Nanobody variants against MntR

The target is the transcriptional regulator MntR from Caldisericota, or possibly one domain of it.

Target sequence: MQYTKSIEDYLEAIFVVREQKGYVRVKDIADLLNVKLPSVTEIIKKMQESGLIEHTPYGEIKLTEIGENVGRNVWQKHKALYEFLKDYLKVDDDTAFKEACLIEHSVSQDTIEKLKEFLKNLEEK

Starting nanobody, numbered sequentially along the chain: QLQLVESGGGLVQAGGSMRLSCAASRNILGYSVGWHRQAPGKQRELVAKIFLTLINYADSVKGRFTISRDNTKNTVYLQMNSLKVEDTAVYYCAAYDFGEDVTYWGQGTQVTVSS

Predicted complex (target, then binder):
Amino acid sequence: MQYTKSIEDYLEAIFVVREQKGYVRVKDIADLLNVKLPSVTEIIKKMQESGLIEHTPYGEIKLTEIGENVGRNVWQKHKALYEFLKDYLKVDDDTAFKEACLIEHSVSQDTIEKLKEFLKNLEEK
Amino acid sequence: QLQLVESGGGLVQAGGSMRLSCAASRNILGYSVGWHRQAPGKQRELVAKIFLTLINYADSVKGRFTISRDNTKNTVYLQMNSLKVEDTAVYYCAAYDFGEDVTYWGQGTQVTVSS
């Protein structure tokens, strides 16, 4: 199942907010992604209808099993790409963060796993 | 492995200020990094943590302590103002890796607030 960049960004945001705070509200997502509350509310409704999250009005946003897998996987790609760009290629921090965010939606999980293994082998030499 | 080195602890009078630093051996994007403290005979407690723009403070330090991060230096800071005797503790830097569910700890730095 493939999801849009916007859906992936939102699931990633929900995942990381939950890991940091233990509780996810619409406002937390709006603040993290620097978007307006109505925009968040609109896409949250779509994600709920698609079985990616559970949400009651004024309540917590909770990831379903499917939503959690997508959010976690997008975060893992982001982290791996950022590490590669910043620590190995020596791209400046702001550029590395921005480009990791752009690339993460366009690479497969298999490619990321191979990148991680490649980097591990470099450290072992 | 991620290594954390604290600096900046010491002795300070009540009402004073102190800044702690936690330097990481690698980039810290993928970690929730922050400070815990443990006073003698008490449980270790969260003081503050930062992940991206998300910041959490213990209620007892809100308004007095500020956590911040410099990603280019892989360093997290804790600015402690209006210090009280009850802030006396060993302060530990901690980095939590969500993806692997692992916490890395520093060795701790003593902060002593005298009246």
């Amino acid at each position: 199942m493939q999801y849009t960049k916007s859906i992936e960004d939102y699931l990633e945001a929900i995942f990381v907010v939950r890991e940091q705070k233990g509780y996810v509200r619409v406002k937390d997502i709006a603040d993290l992604l620097n978007v307006k509350l109505p925009s968040v509310t609109e896409i949250i409704k779509k994600m709920q209808e698609s079985g990616l999250i559970e949400h009651t009005p004024y309540g917590e946003i909770k990831l379903t099993e499917i939503g959690e897998n997508v959010g976690r996987n997008v975060w893992q790609k982001h982290k791996a790409l950022y590490e590669f760009l910043k620590d190995y290629l020596k791209v400046d921090d702001d550029t590395a963060f921005k480009e990791a965010c752009l690339i993460e939606h366009s690479v497969s999980q298999d490619t990321i796993e191979k990148l991680k293994e490649f980097l591990k082998n470099l450290e072992e030499k | 492995q991620l290594q954390l080195v604290e600096s900046g602890g010491g002795l300070v009078q009540a009402g004073g200020s102190m800044r702690l630093s936690c330097a990481a051996s690698r980039n810290i994007l993928g970690y929730s990094v922050g400070w815990h403290r443990q006073a003698p005979g008490k449980q270790r407690e969260l003081v503050a943590k930062i992940f991206l723009t998300l910041i959490n403070y213990a209620d007892s330090v809100k308004g007095r302590f500020t956590i911040s991060r410099d990603n280019t230096k892989n360093t997290v800071y804790l600015q402690m103002n209006s210090l009280k005797v009850e802030d006396t503790a060993v302060y530990y830097c901690a980095a939590y890796d969500f993806g692997e569910d692992v916490t890395y700890w520093g060795q701790g730095t003593q902060v002593t607030v005298s009246s």

Every structure and binding outcome here is computed rather than measured.

Design 1. Swapping R to I at position 26, in the binder's CDR1, is expected to weaken binding. The arginine forms salt bridges with the target's E83 and E123, which isoleucine cannot do. Losing the charge is a likely cause, but the variant cannot be placed reliably on the target, so its contacts are unknown. The starting nanobody remains the parent, the best design so far.

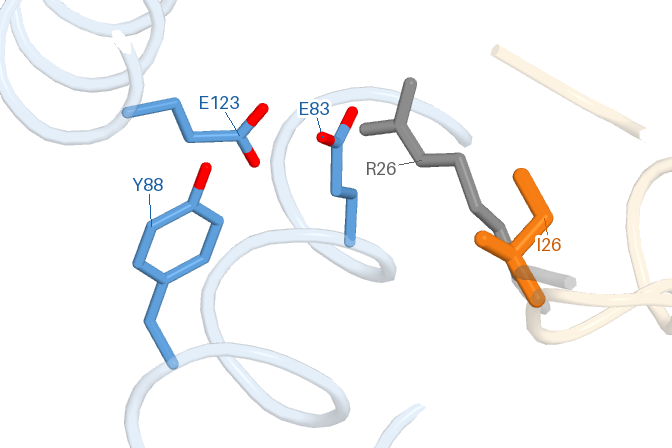
R to I at position 26 near target E83, Y88 and E123, with the old side chain gray, the new one orange and target residues blue. The close-ups each come from a single predicted structure, whose polar contacts are dashed; the text goes by what most predictions agree on, which may be fewer bonds.

Design 2. G to M at position 30, in CDR1, puts predicted binding far above the parent's. Glycine only grazes the target's W75 and K79, whereas methionine lies against both and reaches H78, Y82 and F97. It probably fills a largely aromatic hollow that glycine leaves empty. Elsewhere, hydrogen bonds to the target's Y82 and E19 appear, while others to K86 and D87 go. This design becomes the parent.

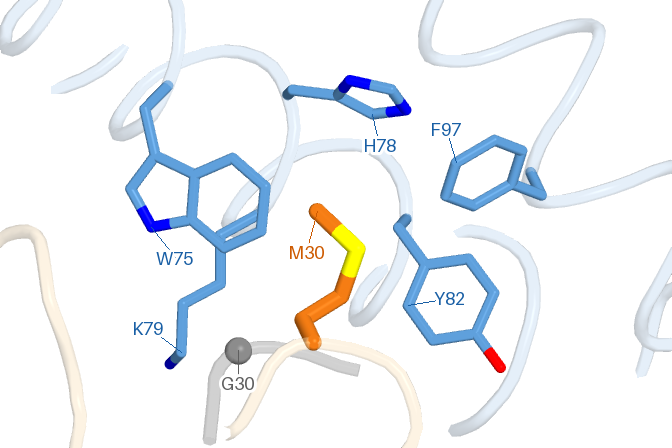
G to M at position 30, with target W75, H78, K79, Y82 and F97.

Design 3. With L to R at position 29 and M to F at position 30, both in CDR1, predicted affinity stays about the same. Phenylalanine touches the same target residues as methionine, suggesting that either large hydrophobic side chain fits. Arginine keeps leucine's contacts with the target's Y82 and F97 and adds salt bridges to D93 and D94. Neither swap is carried forward.

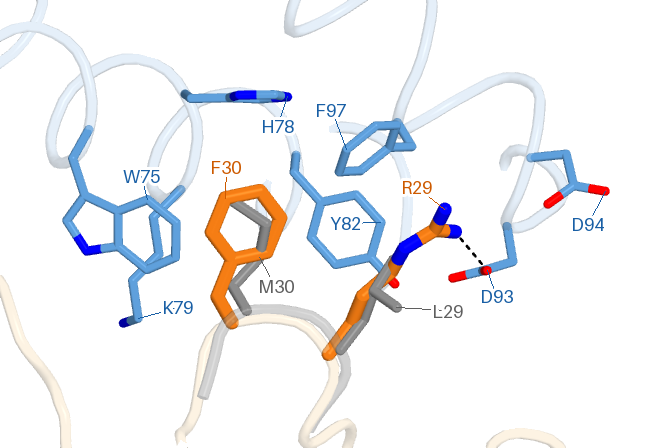
L to R at position 29 and M to F at position 30, with target W75, Y82, D93, D94 and F97.

Design 4. If the binder takes M to S at position 30, the modelled complex is far less stable. Serine still meets the target's W75 and K79 but falls short of H78, Y82 and F97. Like glycine, it appears too small to cover this aromatic surface. The parent keeps M30.

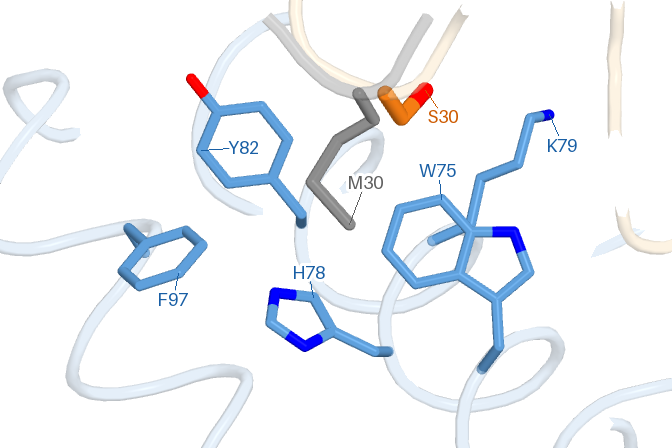
M to S at position 30, with target W75, H78, K79, Y82 and F97.

Design 5. R to E at position 26 is predicted to weaken binding. The parent's arginine pairs with the target's E123, while glutamate finds no lasting partner. Together with the isoleucine result, this suggests that the acidic patch favors a positive charge. The binder's R26 stays.

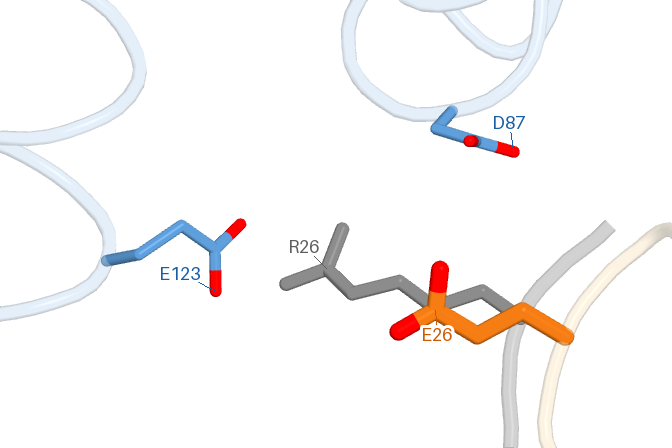
R to E at position 26, with target D87 and E123.

Design 6. N to I at position 56, in CDR2, ranks above the parent in predicted binding. Asparagine's hydrogen bond to the target's Q20 gives way to packing against K21, and the binder's R26 gains a salt bridge to target D87. The hydrocarbon stretch of the lysine plausibly suits a nonpolar neighbor. This design, with M30 and I56, becomes the parent.

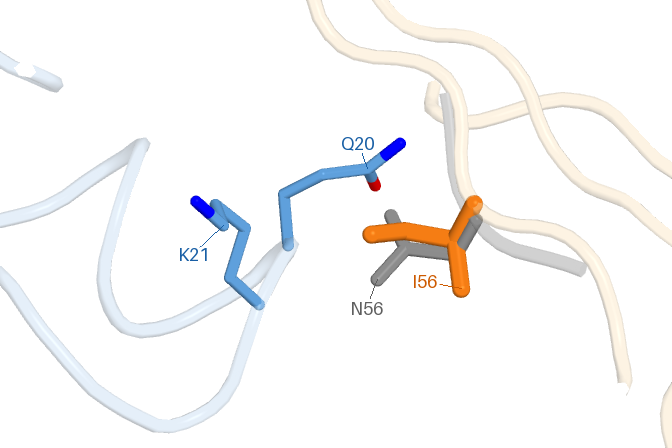
N to I at position 56, with target Q20 and K21.

Design 7. With F to W at position 51, in CDR2, affinity is expected to fall. Tryptophan keeps phenylalanine's contacts with the target's V16, Q20 and W75 and adds L32. However, the binder's D101 now sits close to the target's E19, also negative. The larger ring may shift the binder unfavorably, though its own contacts do not explain the loss. The swap is dropped.

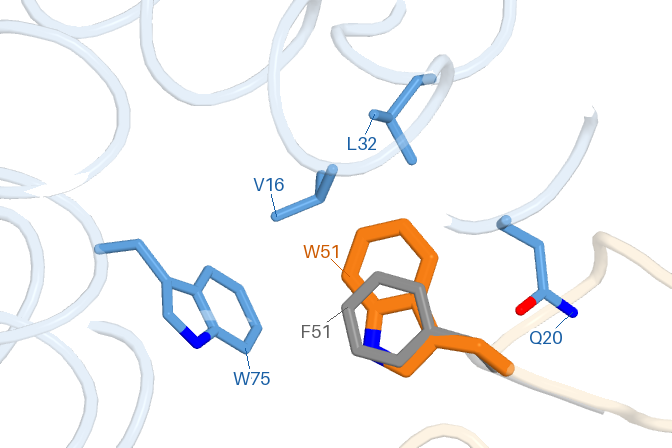
F to W at position 51, with target V16, Q20, L32 and W75.

Design 8. Given G to D at position 99, in CDR3, the modelled complex is about as stable as before. Glycine makes a backbone hydrogen bond to the target's Q76. Aspartate hydrogen-bonds to and rests against that residue, and forms a salt bridge with target K116. The cost of taking a charge out of water may offset these gains. The parent is unchanged.

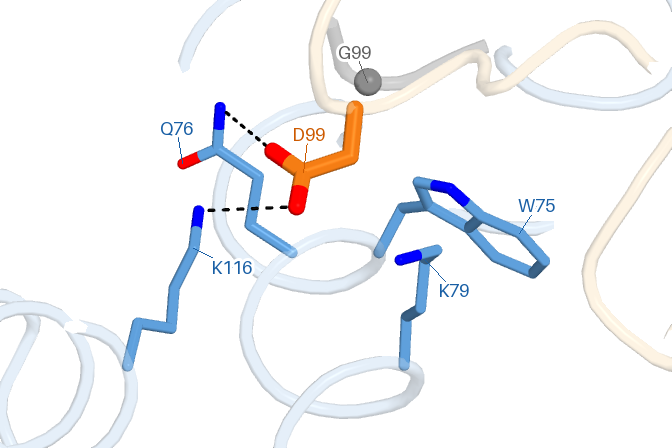
G to D at position 99, with target W75, Q76, K79 and K116.

Design 9. L to Q at position 52 in CDR2 and D to N at position 97 in CDR3 are together expected to leave binding much as it is. Glutamine lies against the target's L32, where leucine touches F97. Asparagine gives up aspartate's salt bridge to the target's K79 and hardly reaches it. New hydrogen bonds elsewhere, to target D93 and W75, may compensate, although one to E19 is lost. Neither swap is kept.

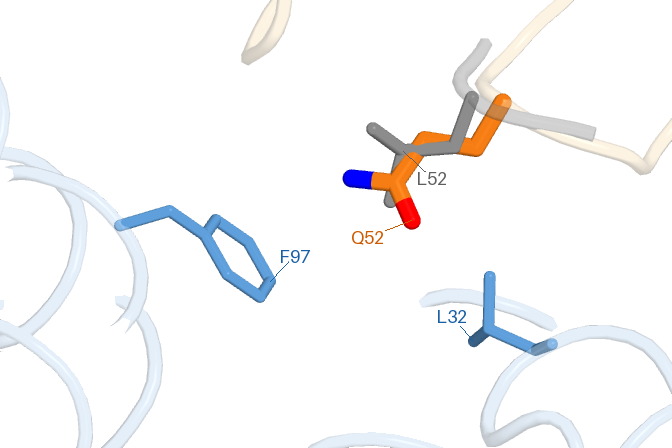
L to Q at position 52, with target L32 and F97.

Design 10. F to Y at position 98, in CDR3, places predicted binding below the parent's. Phenylalanine sits among the target's F15, V16, E19 and W75. Tyrosine gains a hydrogen bond to target Q20 and a backbone one to R72 but leaves V16 and W75, and the binder's Y96 loses its bond to target E19. The hydroxyl seems to draw the ring off a useful hydrophobic surface. The parent keeps F98.

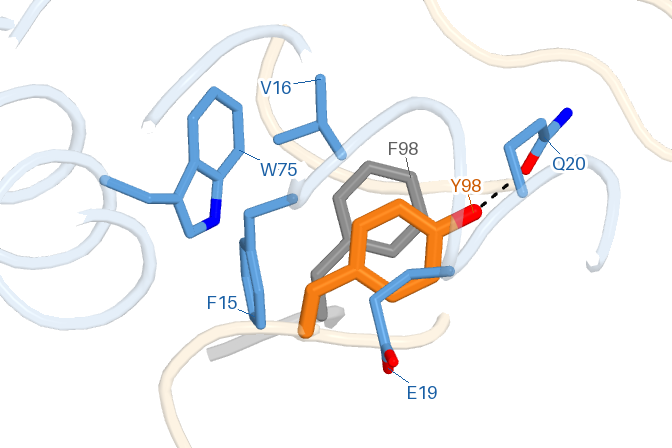
F to Y at position 98, with target F15, V16, E19, Q20 and W75.

Design 11. With N to Y at position 27 in CDR1 and L to H at position 54 in CDR2, predicted affinity drops sharply. In the parent, asparagine touches and hydrogen-bonds to the target's Y82, while leucine rests on V17 and Q20, its backbone bonding to the latter. The variant has no dependable binding geometry, so new contacts cannot explain the drop, and neither swap can be blamed alone. Both are discarded.

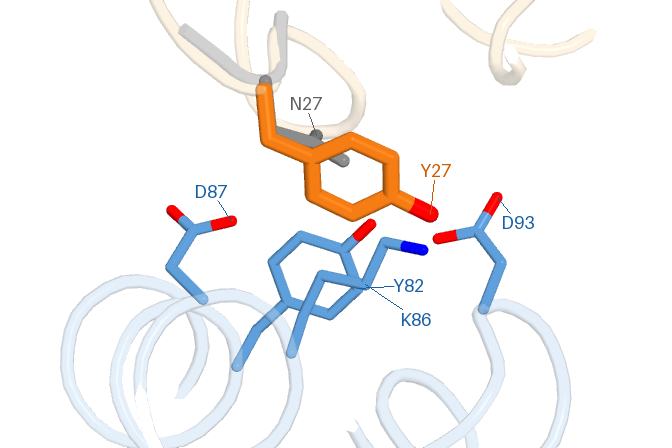
N to Y at position 27, laid onto the parent's pose, with target Y82, K86, D87 and D93.

Design 12. Once the binder acquires F to L at position 51 and G to L at position 99, the complex is predicted to be more stable. The binder's L51 retains contact with target V16, Q20 and W75. Its L99 nestles against target F15, W75 and Q76, where glycine offers only a backbone hydrogen bond. The added hydrophobic contact is a plausible cause, but neither swap is tested alone. Meanwhile the binder's N27 moves its hydrogen bond from target Y82 to D87, which loses its salt bridge to binder R26. Both leucines join the parent.

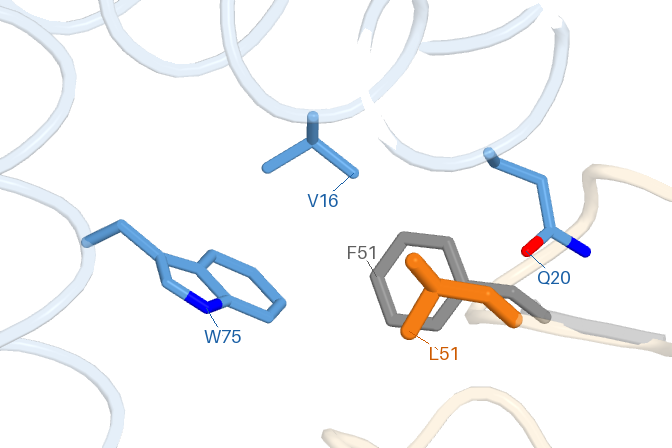
F to L at position 51, with target V16, Q20 and W75.

Design 13. N to T at position 27 is expected to make little difference to binding. Both residues touch the target's Y82, K86 and D87 and bond to D87 through their backbone. Threonine adds contact with target E83 and trades the side-chain hydrogen bond to D87 for bonds to Y82 and K86, apparently an even exchange. The parent keeps N27.

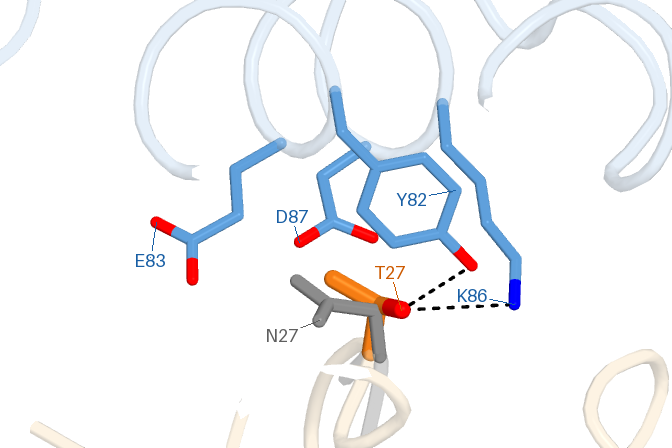
N to T at position 27, with target Y82, E83, K86 and D87.

Design 14. N to E at position 27 comes out roughly level with the parent in computed binding. Glutamate keeps the backbone bond to the target's D87 and gains a salt bridge with K79, but the binder's D97 loses its own bridge to that lysine. The new charge also lies near the target's acidic E83, so gains and costs probably cancel. The swap is not kept.

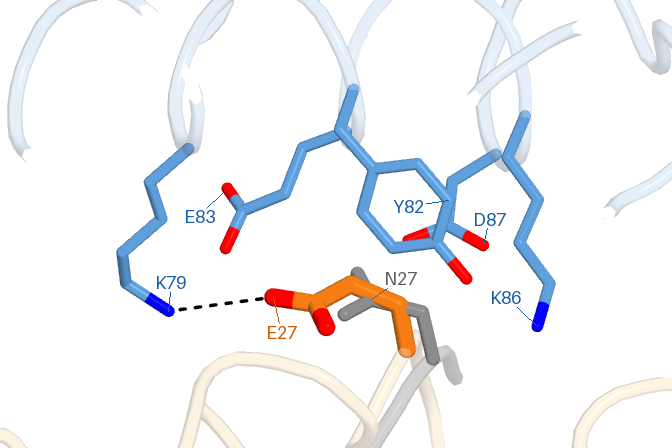
N to E at position 27, with target K79, Y82, E83, K86 and D87.

Design 15. With L to F at position 29 and I to N at position 56, affinity is predicted to decrease. Phenylalanine meets the target's Y82 and F97 as leucine does, though the binder's N27 comes away from target D87. Asparagine only brushes target Q20 and K21, giving up isoleucine's packing on the lysine. Design 6 points to position 56 as a cause, but position 29 may contribute. The parent stands.

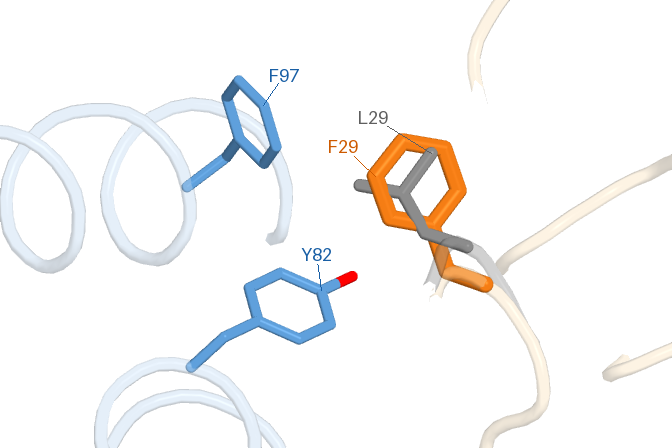
L to F at position 29, with target Y82 and F97.

Design 16. If the binder takes L to R at position 29 and L to F at position 52, the modelled complex is about as stable as the parent's. Arginine again adds salt bridges to the target's D93 and D94. Phenylalanine adds target V16 to leucine's contacts with L32, W75 and F97. Losses between binder N27 and target D87, and between binder Y31 and target K79, may balance these gains. Neither swap is carried forward.

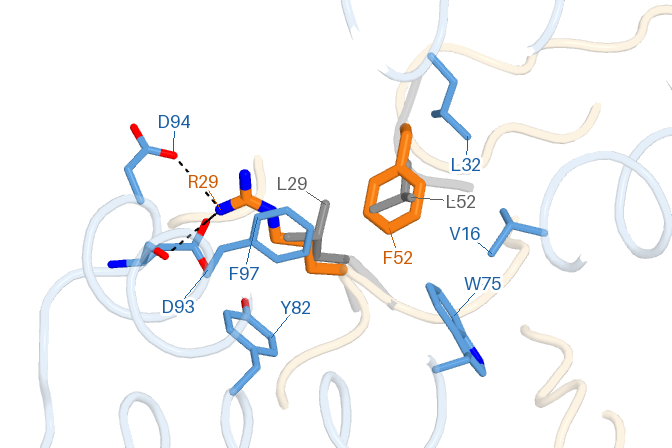
L to R at position 29 and L to F at position 52, with target V16, L32, W75, Y82, D93, D94 and F97.

The best overall is design 12, predicted to bind far better than the start, with a confidently modelled interface. It carries G to M at position 30, F to L at position 51, N to I at position 56 and G to L at position 99.

Final sequence: QLQLVESGGGLVQAGGSMRLSCAASRNILMYSVGWHRQAPGKQRELVAKILLTLIIYADSVKGRFTISRDNTKNTVYLQMNSLKVEDTAVYYCAAYDFLEDVTYWGQGTQVTVSS

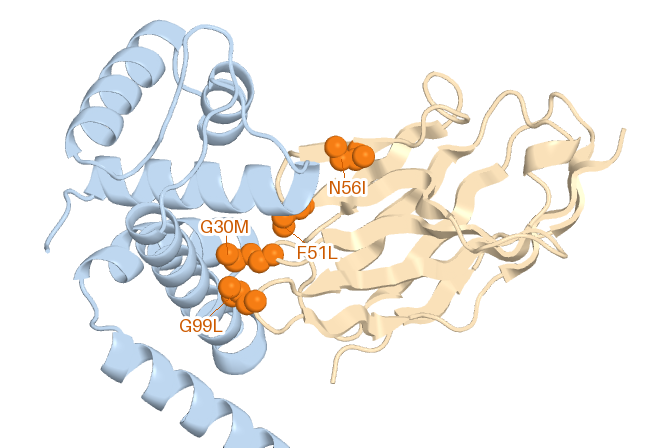
The final complex, with the target pale blue, the binder pale orange and side chains that differ from the start as orange spheres.

Against this target, the predictions most clearly favor a large hydrophobic side chain at binder position 30, facing the target's W75, H78, K79 and Y82. They also favor arginine at 26 near the target's E83 and E123, isoleucine at 56 against its K21, and phenylalanine at 98 with the leucine pair at 51 and 99 around its W75. Binder position 27 accepts asparagine, threonine or glutamate, and designs with extra salt bridges from 29 or 99 show no net gain. The predictions disfavor glycine or serine at 30, isoleucine or glutamate at 26, tryptophan at 51, asparagine at 56, tyrosine at 98, and tyrosine at 27 combined with histidine at 54.